The target was a bacterial DUF2513 domain-containing protein, or possibly one domain of it. The site comprised helical surface, a short stretch of strand and adjoining loops, with nonpolar side chains set among charged and polar ones. The binder was an 86-residue minibinder. All structures and effects described here were computed with a prediction model, and real binding may differ.

Target sequence: MGPIVITEINTAATLYRLGLLKYFNSNNLSIHITDICYNHKGSHDVLTLYNNKMLAKRMEEQGFLKVVELTEIQMKQVAKLYSEYKPKFVVKTISALVYAHEGNMKVISEDELLGDVARGELNLKVYNQEWFVDSLLQELVAMGVKIDSSQLKEMIQYF

Starting binder: MSLRDEYAEKLLAAVKSGASLEELAKIRVDYLRKGGSYDEVVEVAFELYRDGVLTSEAEESRALKSVSRYRSDEQLLAEEDAEAAS

Computed backbone of the complex, before any changes:
Amino acid sequence: MGPIVITEINTAATLYRLGLLKYFNSNNLSIHITDICYNHKGSHDVLTLYNNKMLAKRMEEQGFLKVVELTEIQMKQVAKLYSEYKPKFVVKTISALVYAHEGNMKVISEDELLGDVARGELNLKVYNQEWFVDSLLQELVAMGVKIDSSQLKEMIQYF
Amino acid sequence: MSLRDEYAEKLLAAVKSGASLEELAKIRVDYLRKGGSYDEVVEVAFELYRDGVLTSEAEESRALKSVSRYRSDEQLLAEEDAEAAS
Repeated sequence: MGPIVITEINTAATLYRLGLLKYFNSNNLSIHITDICYNHKGSHDVLTLYNNKMLAKRMEEQGFLKVVELTEIQMKQVAKLYSEYKPKFVVKTISALVYAHEGNMKVISEDELLGDVARGELNLKVYNQEWFVDSLLQELVAMGVKIDSSQLKEMIQYF
Repeated sequence: MSLRDEYAEKLLAAVKSGASLEELAKIRVDYLRKGGSYDEVVEVAFELYRDGVLTSEAEESRALKSVSRYRSDEQLLAEEDAEAAS
């Protein structure tokens, strides 16, 4: 599986909490997030945001997560698309699309309207978090990994 | 006048005056310390770009760079604390 772009730190934190990372390494699972998305506060309460950032930082230290600073050229592209699609989209999700386009990477987002921009302008696919977790589970099955029923039950709670 | 509007005015003035990246970072960190959000830092910069008030490529570049000092709020605040101690 090639690099995957996420749009929220909570997606990284969810993967950490699910305990799936122990079956992967930085060579077969690489998650990228733009600095704009990484720093996005959103509507999360302070404790949730703090915990999610702590787990995301651990993933970065372990080599699973890369926080990416956009170039000035990429930032101008974000600004152009933002001007064309406001109020439908937020800048953080556009930043993820612009970054993912350069590397032809998949994007994980719960923002369904983002799919129209990705398909229409950038020829990219946007998938939700459920798809991402399912994709990782399918990778583990292909690798011969057995996931016990208690871990699977915990993962269902996140869906 | 809201904290967000105060930030927007300070950012625009700094961009127009040719502020350095360090000066832009100080304005951003001051806003964040007062309870401002990074989401609004991003929105303000892109709104200035969209609204056509930036009349040169240098002004556009400063406004867009104002959202990025690379890593996180922690890094920005640590840089301000270190500077204040000097």

In the starting model, binder helix 3 laid F46 against target M75, V78, A79, Y82 and V91, and placed D39 at the target's H40–G42 loop. Helix 4 contributed L64, flanked by salt bridges. Each variant was built on the current lead, initially this design, and all substitutions refer to the binder.

With Y38→S/Y49→I/L64→I/R71→Y, predicted affinity fell sharply. Binder Y38 had packed against target N39, Y49 against A79, and L64 against M75 and K76, while R71 only grazed target E60. The variant could not be placed reliably. Smaller or β-branched side chains may have fitted the three packing sites poorly.

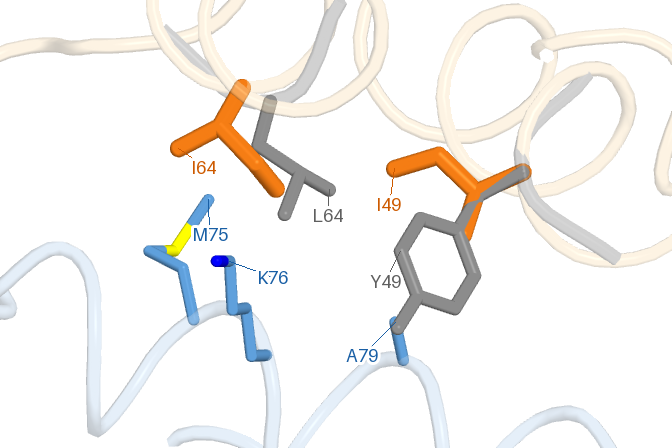
L64→I and Y49→I, overlaid on the earlier pose, near target M75, K76 and A79, with old side chains gray, new ones orange and target residues blue. Throughout, dashed lines are the polar contacts of just the one model drawn; some don't hold up in repeat predictions, and the text doesn't count them.

D39→R/R50→S/S66→L/Y70→F also caused a large fall in predicted affinity. Binder D39 had hydrogen-bonded to target H40 and the backbone of K41 and G42, and R50 had rested on target S83. The other two positions made little contact. No dependable pose emerged, possibly because arginine cannot replace a carboxylate as a hydrogen-bond acceptor.

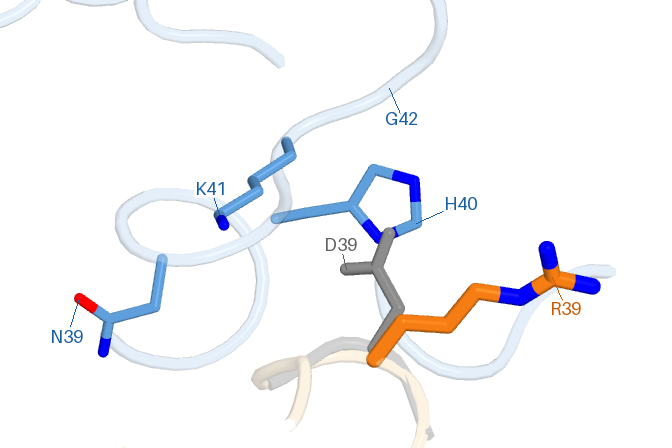
D39→R beside target N39, H40, K41 and G42.

Predicted affinity dropped steeply for Y38→N/D39→W. The pair removed the ring lying on target N39 and put a bulky indole where aspartate had engaged the neighboring loop. Either change could explain why the binder's position became uncertain.

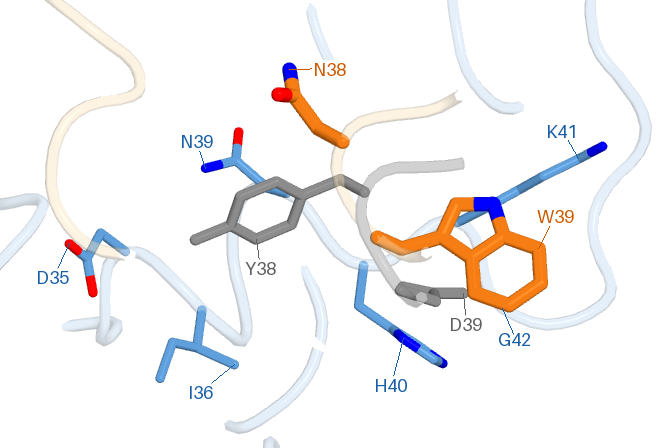
D39→W and Y38→N with target D35, I36 and N39–G42.

V42→F/L64→Y lowered predicted affinity greatly. Binder V42 had fitted against target I36 and V91, and L64 against M75 and K76. The model found no convincing arrangement, suggesting that at least one site lacked room for an aromatic ring.

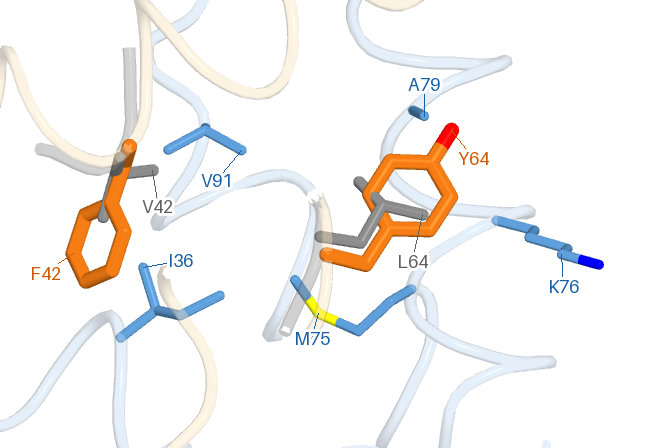
L64→Y and V42→F near target I36, M75, K76, A79 and V91.

For K65→P/Y70→F, predicted affinity was far lower. Binder K65 had formed a salt bridge with target E72, whereas Y70 only brushed target E69. The pose became unreliable. Proline removed the positive charge and may also have distorted helix 4.

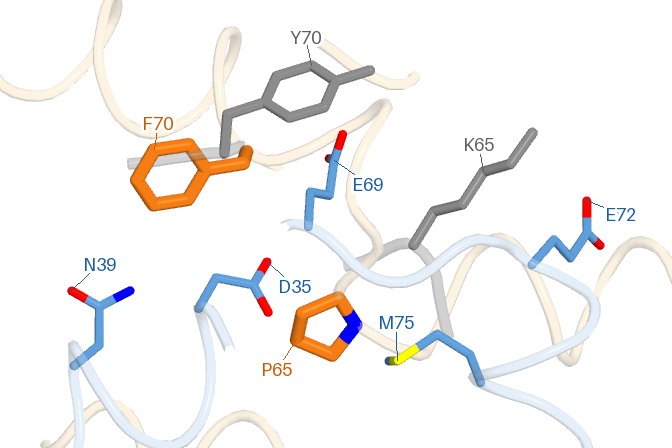
Y70→F and K65→P, overlaid on the earlier pose, with target D35, N39, E69, E72 and M75.

E47→V/S61→R/L64→Q/D73→Y produced a steep fall in predicted affinity. Binder E47 had paired with target K86 and S61 had hydrogen-bonded to target E72, while D73 had no regular partner. Glutamine also put a polar amide where leucine had met target M75. Without a trustworthy pose, these effects could not be separated.

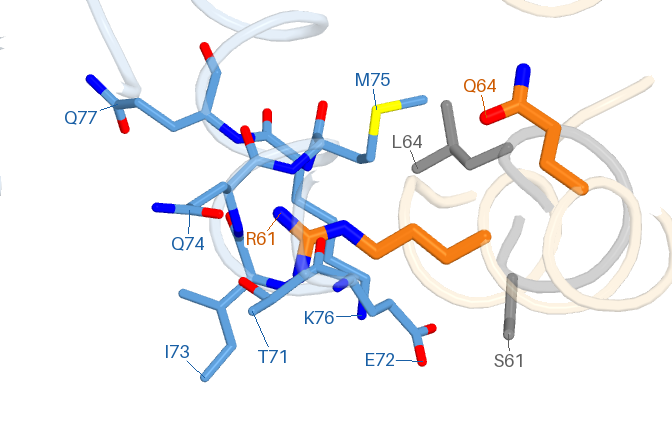
L64→Q and S61→R, overlaid on the earlier pose, beside target T71–Q77.

Predicted affinity again fell heavily with Y49→Q/S61→R/L64→K. The variant lost the ring covering target A79 and carried two new positive charges in the region facing target K76. Weaker nonpolar packing and charge repulsion were both plausible reasons for its uncertain placement.

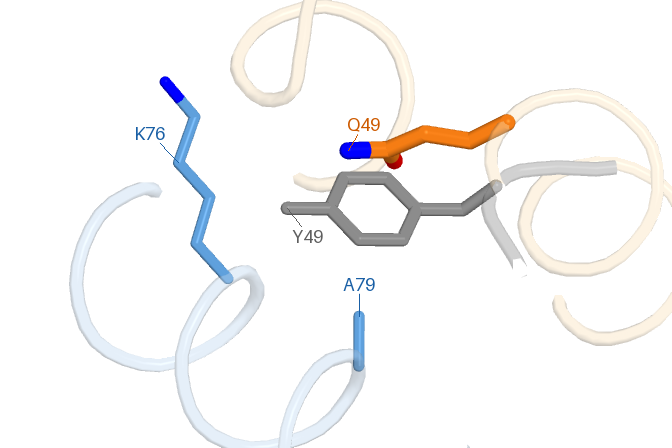
Y49→Q, overlaid on the earlier pose, near target K76 and A79.

D39→Q/E57→Q reduced predicted affinity, though less severely. Both substitutions neutralized a carboxylate, one engaging the target's H40–G42 loop and the other salt-bridged to target K76. No pose was well supported. Amides can still form hydrogen bonds, but charge or side-chain length may have mattered here.

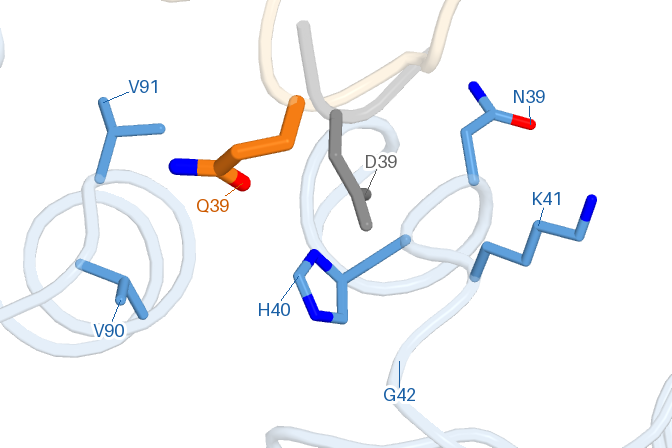
D39→Q with target N39–G42, V90 and V91.

Y38→L/Y49→W likewise lowered predicted affinity. The tyrosines packing on target N39 and A79 gave way to a smaller and a larger hydrophobic side chain, respectively. The complex was not modelled with confidence, hinting that hydrophobicity alone did not suffice.

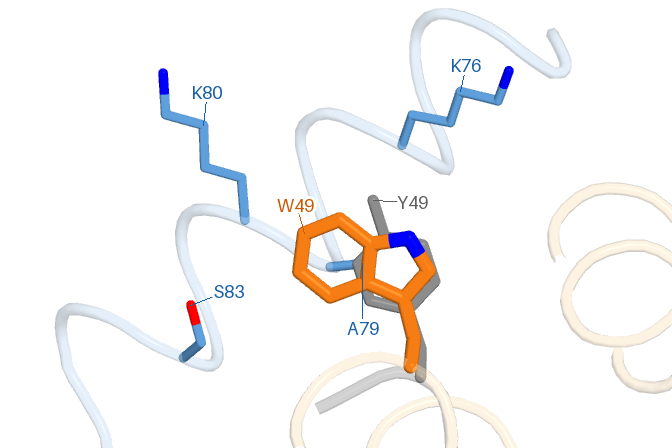
Y49→W near target K76, A79, K80 and S83.

With E43→D/Q75→K, predicted affinity rose, and this variant became the current lead. Neither position had made regular contact, and afterward binder D43 only skimmed target V91 while K75 still had no partner. Elsewhere, binder D39 gained packing on target K41 and L64 on A79, while the salt bridge from binder E47 to target K86 disappeared. The benefit may have come indirectly, through a small shift in seating.

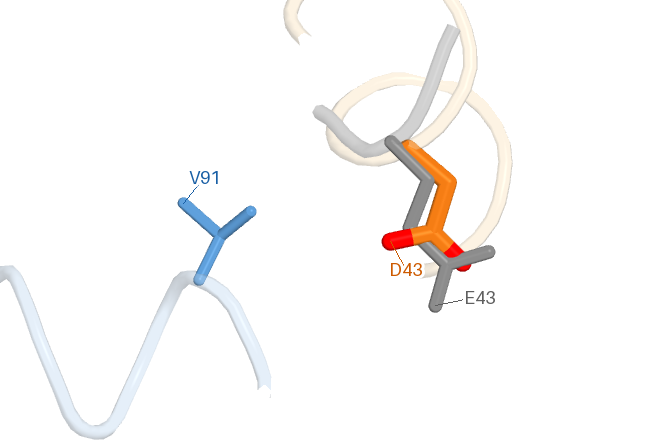
E43→D beside target V91.

D39→S/F46→K/E57→P left predicted affinity far below the new lead's. It shortened the side chain at the target's H40–G42 loop, removed the salt bridge to target K76, and introduced a charge into the nonpolar patch that binder F46 had covered. Any of these could account for the lack of a credible pose.

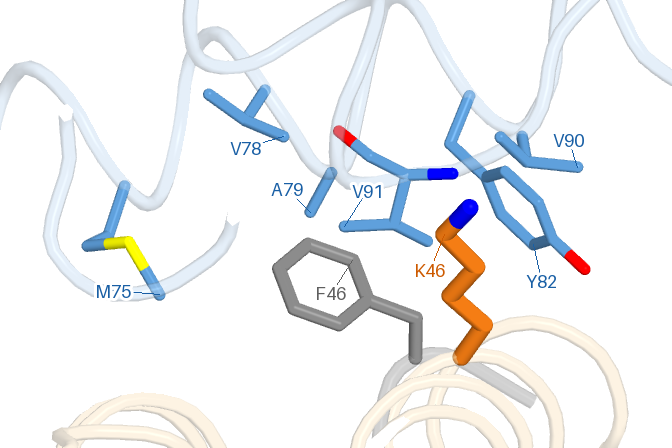
F46→K, overlaid on the earlier pose, with target M75, V78, A79, Y82, V90 and V91.

V53→K/E60→Q/R62→K raised predicted affinity and was carried forward. None of the three had contacted the target consistently, and only Q60 now did, hydrogen-bonding to and packing on target K76. Binder K65 gained a salt bridge to target E69, and both K65 and S68 bonded to the backbone of target L70, while binder S61 lost its bond to target E72. The added polar contacts may have helped, but no substitution was tested alone.

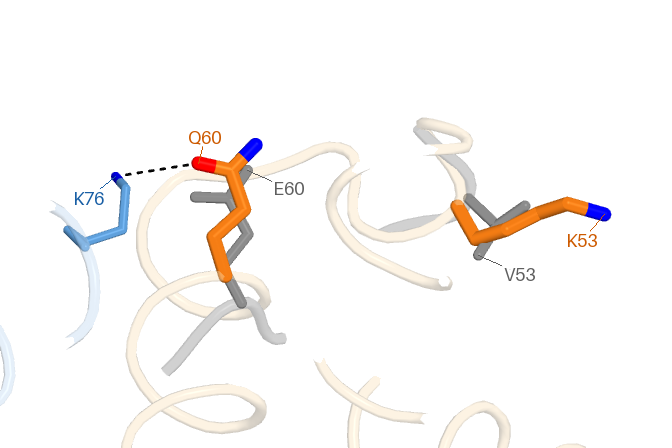
E60→Q and V53→K with target K76.

A large fall in predicted affinity followed Y38→L/S68→V/Y70→F. In the current lead, the binder loop after helix 4 was well engaged: S68 hydrogen-bonded to target D35 and L70, and Y70 packed on target D35, Y38 and V67. The variant had no reliable pose. Altering this loop along with the ring on target N39 may have loosened that end of the interface.

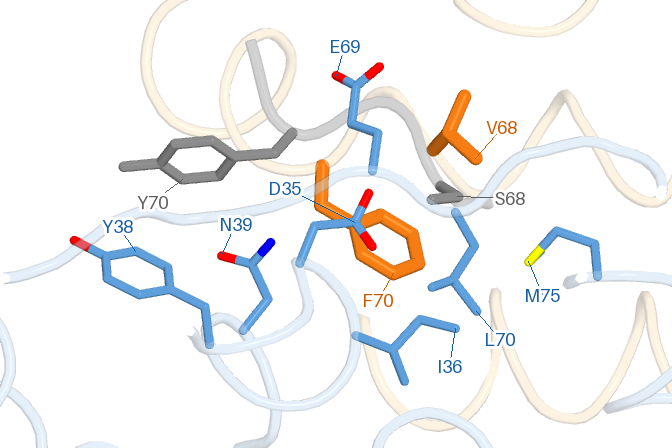
Y70→F and S68→V with target D35, I36, Y38, N39, E69, L70 and M75.

F46→L/S68→N/R69→V/Y70→V reduced predicted affinity sharply. Binder L46 no longer reached target M75, N68 lacked serine's bond to target D35, and V70 lost the packing on target Y38. V69 kept its backbone bond to D35. Binder D39 also lost its hold on target K41 and G42. The smaller side chains at positions 46 and 70 probably filled their sites less completely.

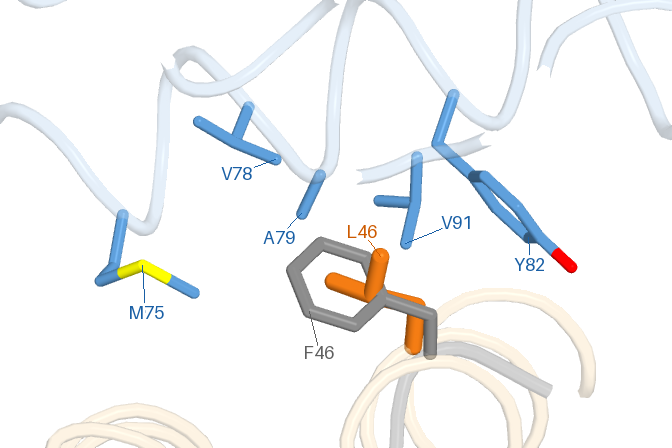
F46→L against target M75, V78, A79, Y82 and V91.

Predicted affinity was also much lower for D39→N/F46→Y/Y70→F. Binder N39 kept its bonds to target H40 and K41 but missed G42, and Y46 lost contact with target M75. F70 left tyrosine's partners and packed on target N39 instead. Although all three substitutions were conservative, together they appeared to disturb a close fit.

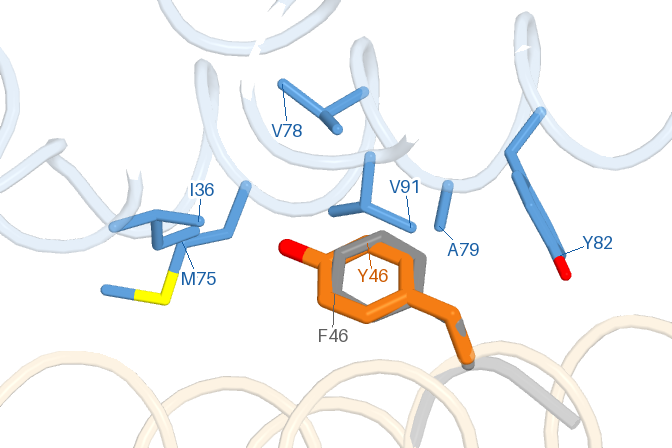
F46→Y with target I36, M75, V78, A79, Y82 and V91.

V44→T/S68→P/S72→E/E79→K increased predicted affinity and became the current lead. Binder P68 gave up serine's hydrogen bonds and only grazed target N39, and the other three positions remained without regular contacts. Binder Y38 gained packing on target H40, and E47 and R50 engaged target Y82, while V42 lost target I36 and K65 lost target E69 and L70. Proline may have stiffened the loop in a useful shape, but the contacts did not clearly explain the rise.

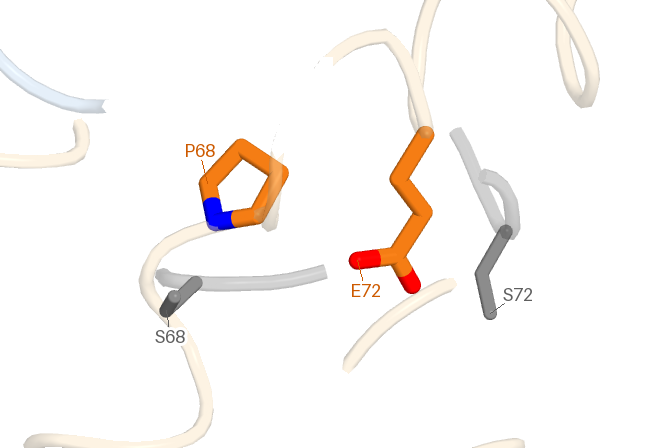
S68→P and S72→E, with the old binder overlaid on the new pose and no target residue near enough to be drawn.

With Y38→D/Y49→V/L64→M, predicted affinity fell steeply. Binder D38 formed a salt bridge with target K41 but gave up tyrosine's packing on I36, N39 and H40. V49 scarcely reached target A79, and M64 lost that contact while keeping M75 and K76. The new ion pair apparently could not offset the lost packing.

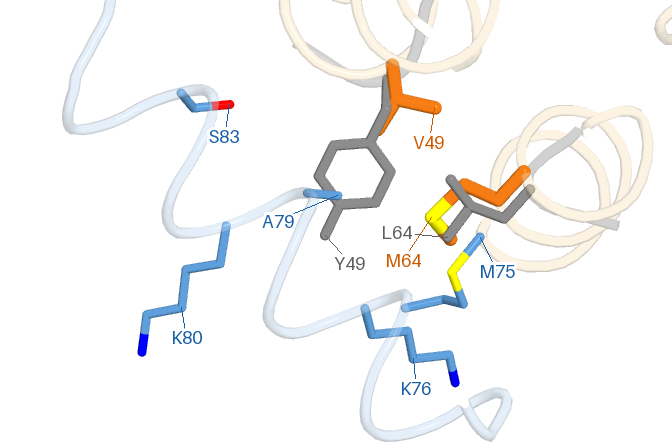
L64→M and Y49→V near target M75, K76, A79, K80 and S83.

D39→S/Y70→F decreased predicted affinity. Binder S39 retained only the bond to the backbone of target K41. F70 still packed on target Y38, V67 and E69, but lacked the hydrogen bond that tyrosine had made to target E60. Both polar losses probably counted, although neither was isolated.

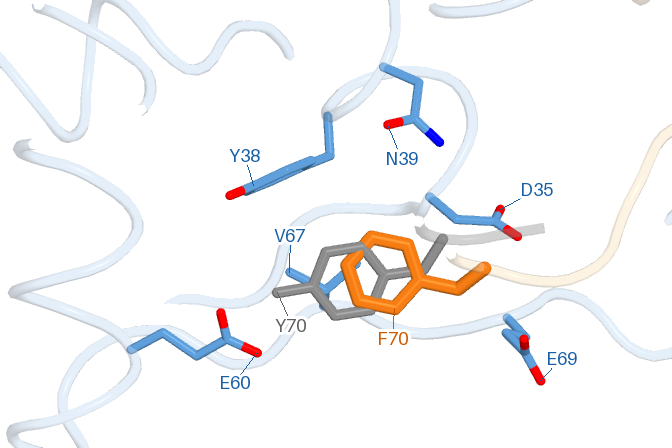
Y70→F with target D35, Y38, N39, E60, V67 and E69.

The best design overall combined E43→D/Q75→K, V53→K/E60→Q/R62→K and V44→T/S68→P/S72→E/E79→K. Its interface was modelled confidently, and its predicted affinity was far above that of the start.

Final binder: MSLRDEYAEKLLAAVKSGASLEELAKIRVDYLRKGGSYDEVVDTAFELYRDGKLTSEAEQSKALKSVPRYREDEKLLAKEDAEAAS

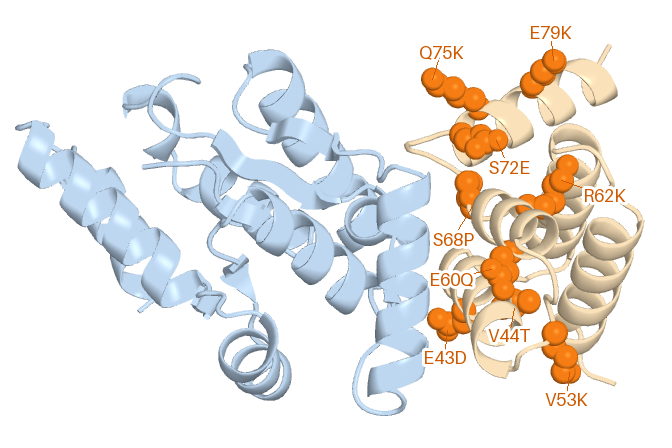
The final complex, with the target pale blue, the binder pale orange and side chains differing from the start shown as orange spheres.

For this target, the predictions favored a closely fitted nonpolar core: binder F46 on the target's M75/V78/A79/Y82/V91 patch, L64 on M75, K76 and A79, a compact V42 on V91, and Y49 over A79. At the target's I36–G42 segment, they favored the ring of binder Y38 and the short carboxylate of D39. Binder Y70 supplied both a ring for target Y38 and V67 and a hydroxyl for target E60. Complementary charges bordered these contacts, with binder E57, K65 and R69 pairing with target K76, E72 and D35, respectively.

The predictions disfavored variants that resized, charged or neutralized these side chains, even conservatively, and those with proline in helix 4. Because substitutions always came in groups, the preference at any one position remained an inference. Gains in predicted affinity came from variants that kept the core residues and altered positions at the rim or away from the interface.